Mutating a nanobody against a cyclophilin TM1367-like protein

The target is a bacterial cyclophilin TM1367-like domain-containing protein.

Target sequence: MIEPGKLVRVKIGDLTLNAELYRSDAAEDFWESLPQSGTVNRWGQEVYAAIPLQLEPTAEDREVVFVGELAYWPPGSALCVFWGPTPASRSPEEIRAASKVIPLGRLRIVPTPDLDSSQAGDTITVERAE

Starting nanobody sequence: QVQLVESGGGLVQAGGSLRLSCAASGRTISNYDMAWFRQAPGKEREFVAAVFVTGVPVYADSVKGRFTISRDNAKNTVFLQMNSLKPEDTAVYYCAAVDNSGSGNKGGGPDYWGQGTQVTVSS

Computed backbone of the complex, before any changes:
Amino acid sequence: MIEPGKLVRVKIGDLTLNAELYRSDAAEDFWESLPQSGTVNRWGQEVYAAIPLQLEPTAEDREVVFVGELAYWPPGSALCVFWGPTPASRSPEEIRAASKVIPLGRLRIVPTPDLDSSQAGDTITVERAE
Amino acid sequence: QVQLVESGGGLVQAGGSLRLSCAASGRTISNYDMAWFRQAPGKEREFVAAVFVTGVPVYADSVKGRFTISRDNAKNTVFLQMNSLKPEDTAVYYCAAVDNSGSGNKGGGPDYWGQGTQVTVSS
């Protein structure tokens, strides 16, 4: 069904990151839709950006996510990248989306200081990596 | 630099309704994600609802279908309509603003908080 994790390149402004997509139908649909681009907004230690993709809810949707997780947020049709607490988080150790998200993958390296410097209005792009 | 003042709290019977308002000053809220939080005695403050700059609303599971958040950027005001109130909704409700530029609180929390308004739901 889903191949072993596929590599993508994520750019947020001048920051370039590598991520590995999960082996799920949602991650495969996201991969097939690449490249994607959107305008960054911040929500605590998260960026989100509307993209032209509609993904269906899955059994794996969750509010609590992992450090460096990429996800799709259906209410905003948004690609999300999480690296720490958000306004919805219940503790400093919890990374919680505003509502359930569809998990897509993980950043390979999570450079928190560089991610913290990302700003609304930056462009986020995601493309297949060779 | 943003001041937030909540109003509309009070005592209400279970099953009743209240409408909270949050008046902002200092800056327009048009560039902020606006949120409501609540804190019950002896509990941690918890997320209730947010309305993003895009107009998209989201709700905690415990209030979905009962509460409605809205914003009126022209009046610099945010609202929380609370219907079908339950005793477990009893809390101090806080309005909050999230600066989504990237210059905000690195701990992930909102950048500005109101002083809170008490909501008490009697059985």

All structures and binding changes described here are computed predictions, unconfirmed by experiment.

1. The starting nanobody is the first baseline, the best design so far, from which a variant is made and against which it is judged. Pro110→His changes a CDR3 residue that rests against the target's Pro87. The predicted effect is negative, and proline stays. His110 finds no lasting partner, and a backbone hydrogen bond between the binder's Lys106 and the target's Gln45 disappears. In this setting, the rigid proline may help hold the loop against the target.

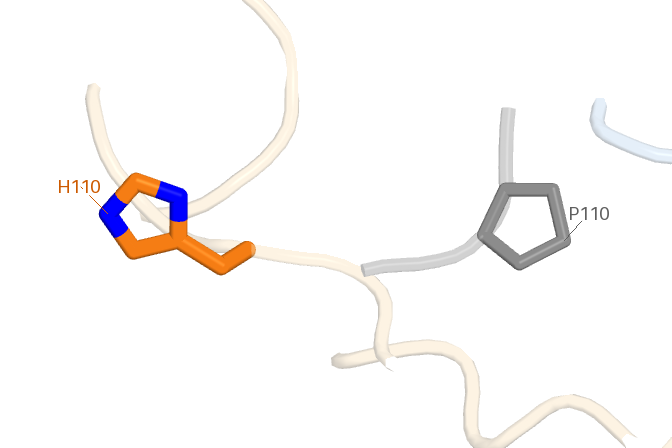
Pro110→His, with the old binder laid onto the new pose, the old side chain gray and the new one orange; target residues, blue in close-ups, are too distant to be drawn here. Here and below, any dashes link polar atoms that lie close in one sampled model; the text goes by what most predictions agree on, which may be fewer bonds.

2. Phe52→Ser replaces a CDR2 ring that lies against the target's Trp43, Tyr48, Trp73 and Ala98. The predicted effect is strongly negative, so the baseline stands. The variant cannot be placed reliably on the target. A small polar serine probably leaves empty the space that phenylalanine fills among three aromatic side chains.

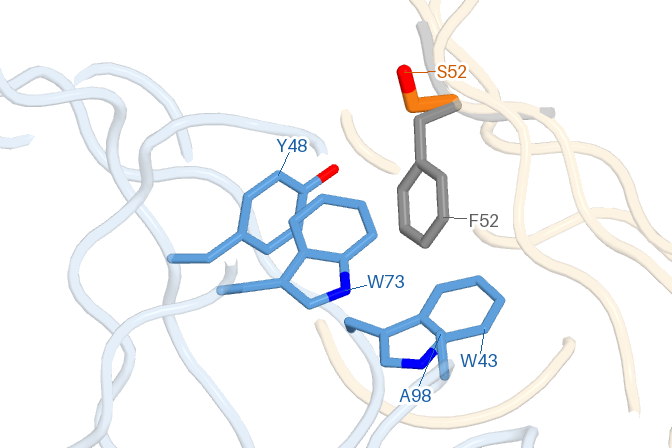
Phe52→Ser, laid onto the baseline pose, with target residues Trp43, Tyr48, Trp73 and Ala98.

3. This variant combines Val58→Trp in CDR2 with Asn100→Gln and Gly107→Phe in CDR3. Val58 touches the target's Trp73, Ala98 and Ser99. Asn100 lies against the target's Arg42, their backbones sharing a hydrogen bond, while Gly107 only grazes the target's Pro85. Together the mutations have a strongly negative predicted effect, and none is kept. No dependable binding arrangement emerges. All three add bulk, so crowding is plausible, but the loss cannot be assigned to any one of them.

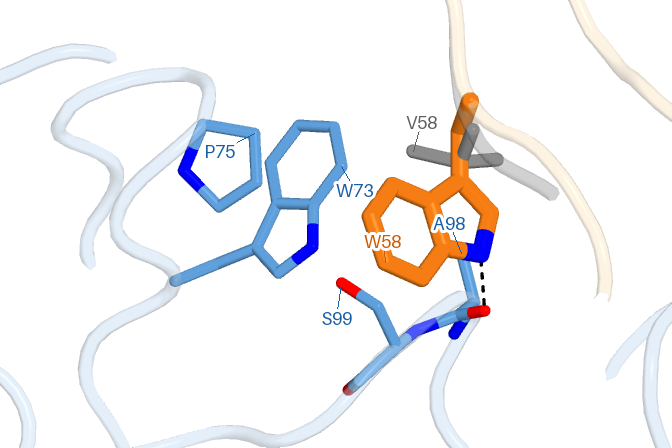
Val58→Trp beside target residues Trp73, Pro75, Ala98 and Ser99.

4. Phe52→Ser, Val56→Leu and Val58→Pro all fall in CDR2. Each original residue touches the target's Trp73. On the surrounding target surface, Phe52 also meets Trp43, Tyr48 and Ala98, Val56 meets Pro75, and Val58 meets Ala98 and Ser99. The predicted effect is large and negative, and the set is discarded. The structure of the complex is uncertain. Since serine at 52 is so damaging alone, this result says little about the other two mutations.

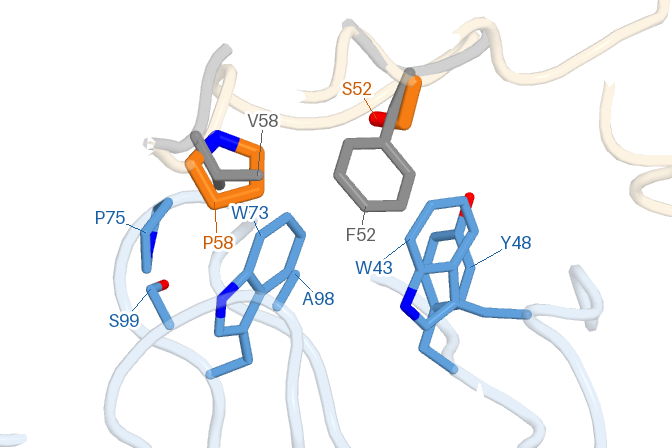
Phe52→Ser and Val58→Pro, laid onto the baseline pose, with target residues Trp43, Tyr48, Trp73, Pro75, Ala98 and Ser99.

5. Asn100→Met alters the CDR3 residue that contacts the target's Arg42 and pairs with its backbone. The predicted effect is neutral, and asparagine remains. Met100 instead lies against the target's Asn41 and bonds backbone to backbone with the target's Ala120, while the binder's Ser101 loses its own bond to that residue. The contacts gained and lost appear to be of similar worth.

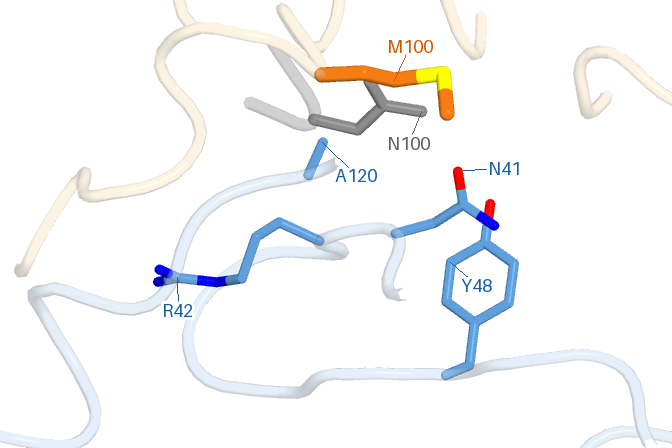
Asn100→Met with target residues Asn41, Arg42, Tyr48 and Ala120.

6. Phe52→Leu puts an aliphatic side chain in place of the ring that contacts the target's Trp43, Tyr48, Trp73 and Ala98. Its predicted effect is negative, and phenylalanine is retained. Leucine still reaches Tyr48 and Trp73 but loses the other two. Hydrophobicity alone seems insufficient here, probably because a broad, flat ring spans more of the aromatic cluster.

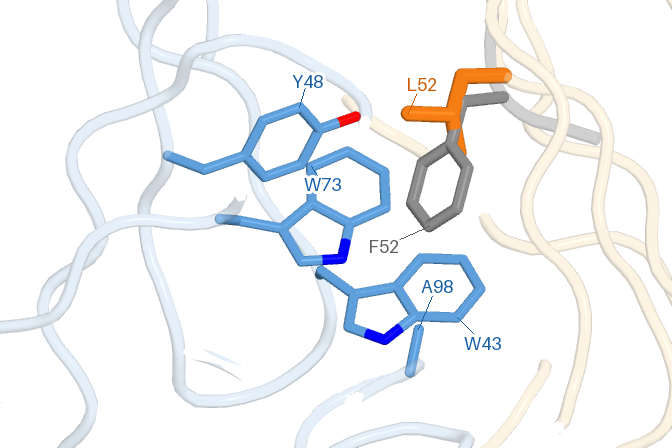
Phe52→Leu among target residues Trp43, Tyr48, Trp73 and Ala98.

7. Val58→Leu adds one carbon to the CDR2 side chain that meets the target's Trp73, Ala98 and Ser99. The predicted effect is positive, and this variant becomes the baseline. Leu58 keeps Ala98 and Ser99 but leaves Trp73, and the nanobody shifts on the target. The binder's Asp33 now hydrogen-bonds to the target's Trp43 rather than packing against it, and loses its bond to the target's Tyr48. The binder's Val56 and Lys106 gain packing with the target's Gly76 and Gln45, respectively, while framework Phe37 parts from the target's Pro87. The benefit may come from this reseating more than from leucine's own contacts.

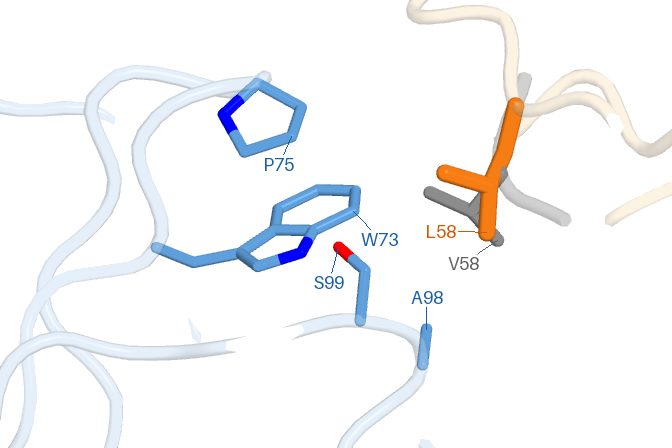
Val58→Leu with target residues Trp73, Pro75, Ala98 and Ser99.

8. Asp33→His, Thr54→Ile and Pro110→His change one residue in each CDR. Asp33 hydrogen-bonds to the target's Trp43, Thr54 only brushes the target's Asn41 and Tyr48, and Pro110 now has no persistent contact. The combination has a positive predicted effect, and all three mutations enter the baseline. His33 lies against the target's Trp43 and Tyr48 and hydrogen-bonds to the backbone of its Arg42. Ile54 meets the target's Tyr48, and His110 its Pro87. The binder's Asn100 gains packing with the target's Asn41 and hydrogen bonds to both Asn41 and the Arg42 backbone. Meanwhile, the packing on the target's Gly76 and Gln45 is lost, as is a backbone bond from the binder's Gly107 to the target's Thr86. Fuller coverage of the aromatic cluster may explain the gain, though no single mutation can be credited. His110, unfavorable alone in variant 1, may suit the shifted pose or simply be outweighed by its companions.

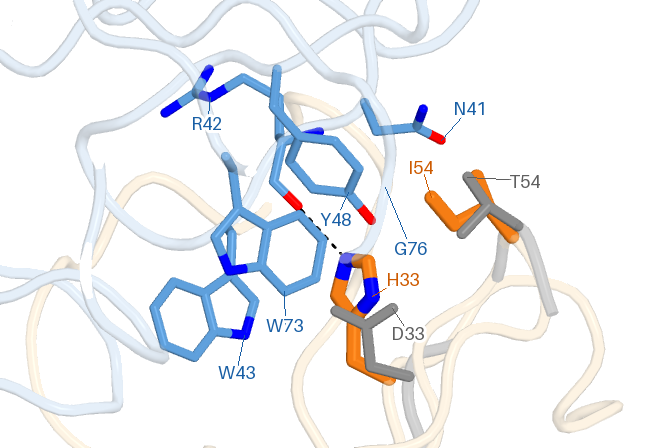
Asp33→His and Thr54→Ile with target residues Asn41, Arg42, Trp43, Tyr48, Trp73 and Gly76.

9. Ile54→Met exchanges the branched CDR2 side chain on the target's Tyr48 for a longer, flexible one. The prediction is essentially unchanged, so isoleucine stays. Met54 keeps Tyr48, and both it and the binder's Val56 reach the target's Gly76. The cost of ordering a flexible side chain may offset the added contact.

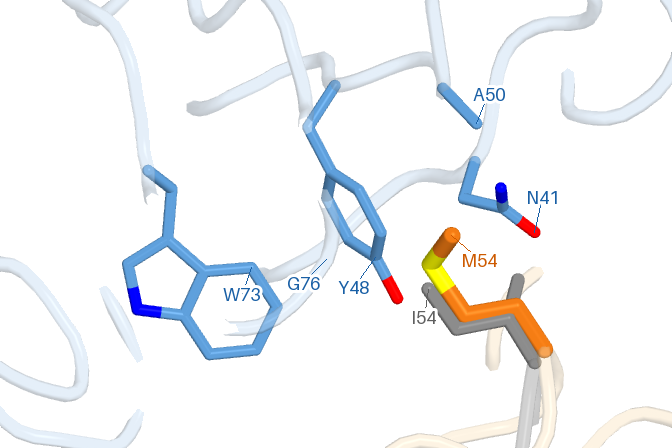
Ile54→Met with target residues Asn41, Tyr48, Ala50, Trp73 and Gly76.

10. Phe52→Leu is now made in the current baseline, where the ring touches the target's Trp43, Trp73 and Ala98. Here the predicted effect is strongly negative, and the mutation is dropped. No convincing complex is modelled. The penalty exceeds that in variant 6, which suggests that the rearranged interface depends even more on the ring.

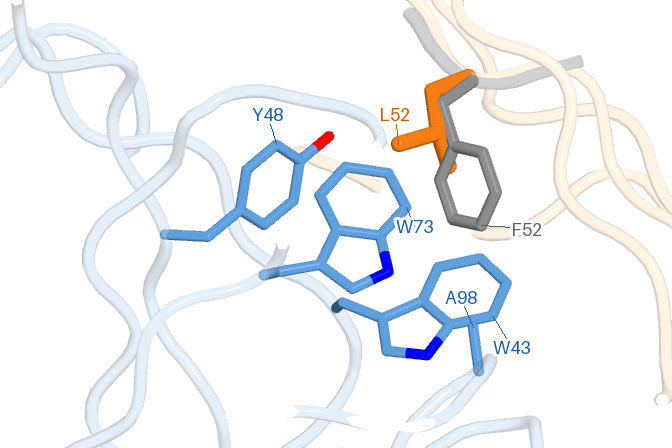
Phe52→Leu with target residues Trp43, Tyr48, Trp73 and Ala98.

11. Leu58→Gln introduces a polar amide where CDR2 rests on the target's Ala98 and Ser99. A negative effect is predicted, and leucine is kept. Gln58 nevertheless touches the target's Trp73, Pro75 and Ala98 and hydrogen-bonds to its Ser99, while the binder's Phe52 and Val98 gain the target's Tyr48 and Trp43, respectively. However, framework Asp61 comes close to the target's Glu63. Repulsion between these acids, along with the cost of stripping water from the amide, may outweigh the extra contacts.

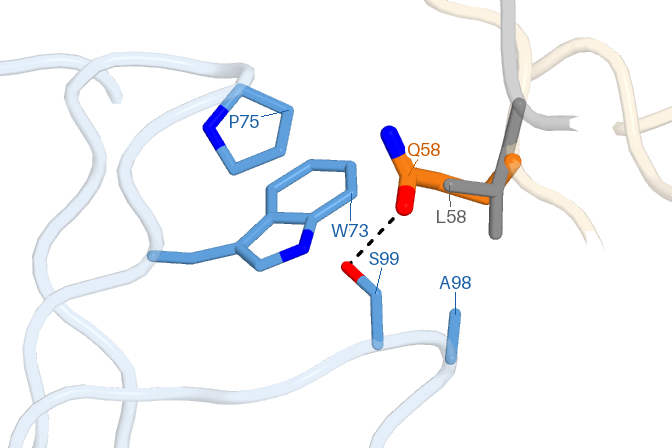
Leu58→Gln beside target residues Trp73, Pro75, Ala98 and Ser99.

12. Val56→Tyr places an aromatic ring at the CDR2 position that contacts the target's Trp73 and Pro75. The predicted effect is strongly negative, leaving the baseline as it is. Tyr56 keeps both partners, the binder's Ile54 gains Trp73, and the binder's Leu58 loses the target's Ser99. These modest changes do not explain so large a loss, although tyrosine may be too bulky to sit comfortably.

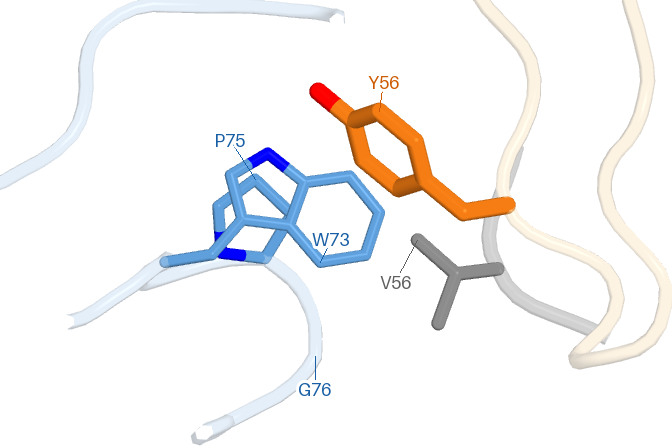
Val56→Tyr with target residues Trp73, Pro75 and Gly76.

13. Phe52→Val substitutes a short, branched side chain for the ring against the target's Trp43, Trp73 and Ala98. A large negative effect is predicted, and phenylalanine stays. The variant has no well-defined position on the target. Like serine and leucine, valine probably lacks the reach and flat surface that this site favors.

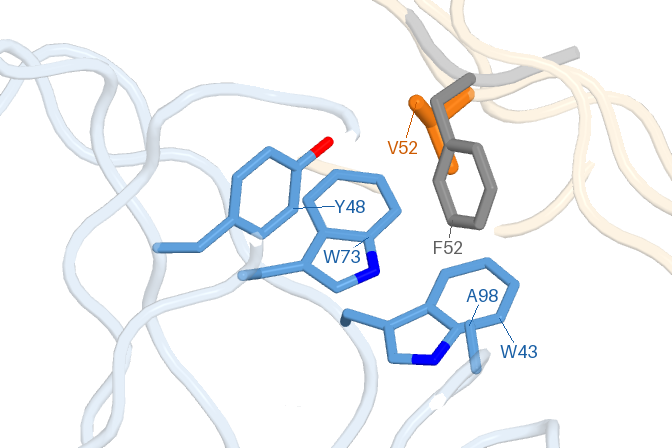
Phe52→Val among target residues Trp43, Tyr48, Trp73 and Ala98.

14. Ile54→Tyr makes the CDR2 residue that touches the target's Tyr48 aromatic. Its predicted effect is strongly negative, and it is not carried forward. The modelled complex is too uncertain for contacts to be read. Because isoleucine and methionine are both accommodated, the wide, rigid ring may simply not fit.

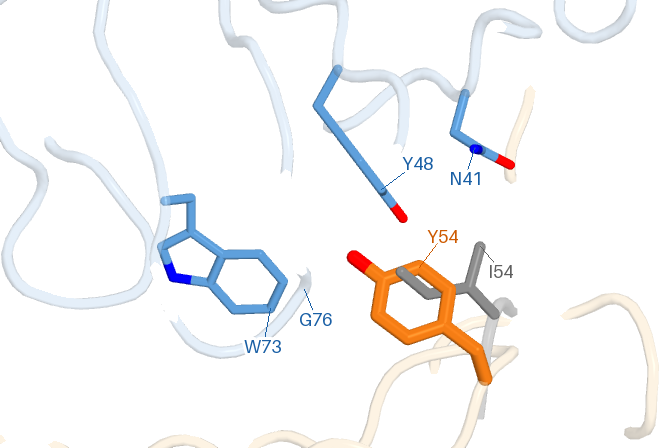
Ile54→Tyr with target residues Asn41, Tyr48, Trp73 and Gly76.

15. Val98→Ala shortens a CDR3 side chain that rests on the target's Pro87. The predicted effect is positive, and the mutation joins the baseline. The binder's Ala98 still touches Pro87, and the binder's Gly109 gains a backbone-to-backbone hydrogen bond with the target's Thr86. Removing two methyl groups may let CDR3 settle closer to this target loop.

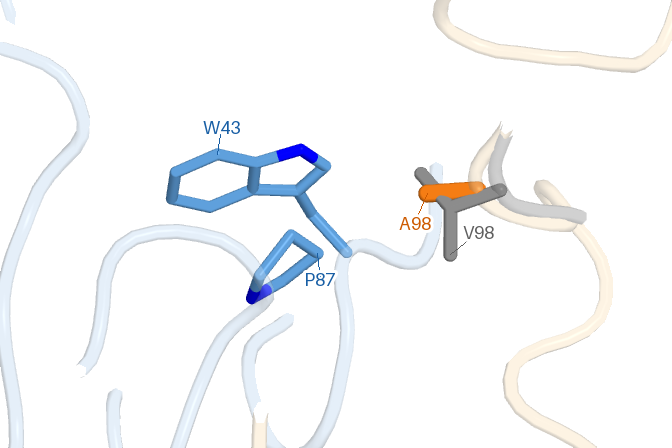
The binder's Val98→Ala with target residues Trp43 and Pro87.

Variant 15 is the best design overall. It carries Asp33→His, Thr54→Ile, Val58→Leu, Val98→Ala and Pro110→His, whose combined predicted effect relative to the starting nanobody is strongly positive, and its interface is modelled with confidence.

Final sequence: QVQLVESGGGLVQAGGSLRLSCAASGRTISNYHMAWFRQAPGKEREFVAAVFVIGVPLYADSVKGRFTISRDNAKNTVFLQMNSLKPEDTAVYYCAAADNSGSGNKGGGHDYWGQGTQVTVSS

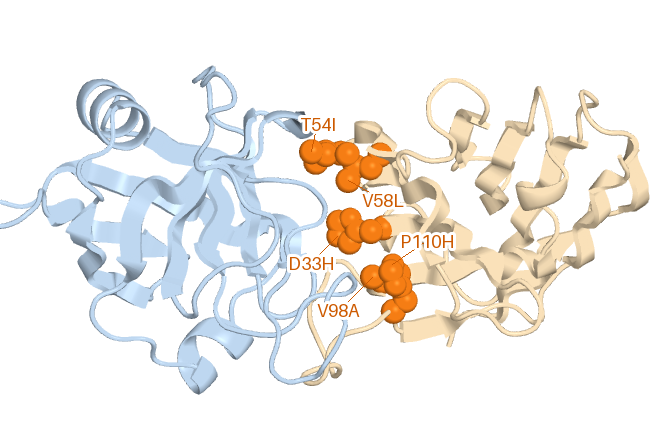
The whole final complex, with the target pale blue, the binder pale orange and the side chains that differ from the start as orange spheres.

The predictions favor a binder that covers the target's aromatic cluster of Trp43, Tyr48 and Trp73. The binder's Phe52 is central, and every smaller replacement tried is unfavorable. Around it, aliphatic side chains of moderate size do best: isoleucine or methionine at 54 against the target's Tyr48, valine at 56 against its Trp73 and Pro75, and leucine at 58 against its Ala98 and Ser99. Histidine at binder position 33 offers both ring packing and a hydrogen bond, although it is tested only in combination.

In CDR3, the predictions favor a small alanine at 98 against the target's Pro87, which the binder's His110 also touches. Polar contacts complete the modelled interface: the binder's Asn100 hydrogen-bonds to the target's Asn41 and Arg42, Gly109 pairs with the backbone of the target's Thr86, and Lys106 forms a salt bridge with the target's Asp116. Methionine at 100 is tolerated in the starting design. On these predictions, the changes to avoid are removal of the ring at 52, tyrosine at 54 or 56, glutamine at 58, and histidine at 110 as a lone mutation of the starting nanobody.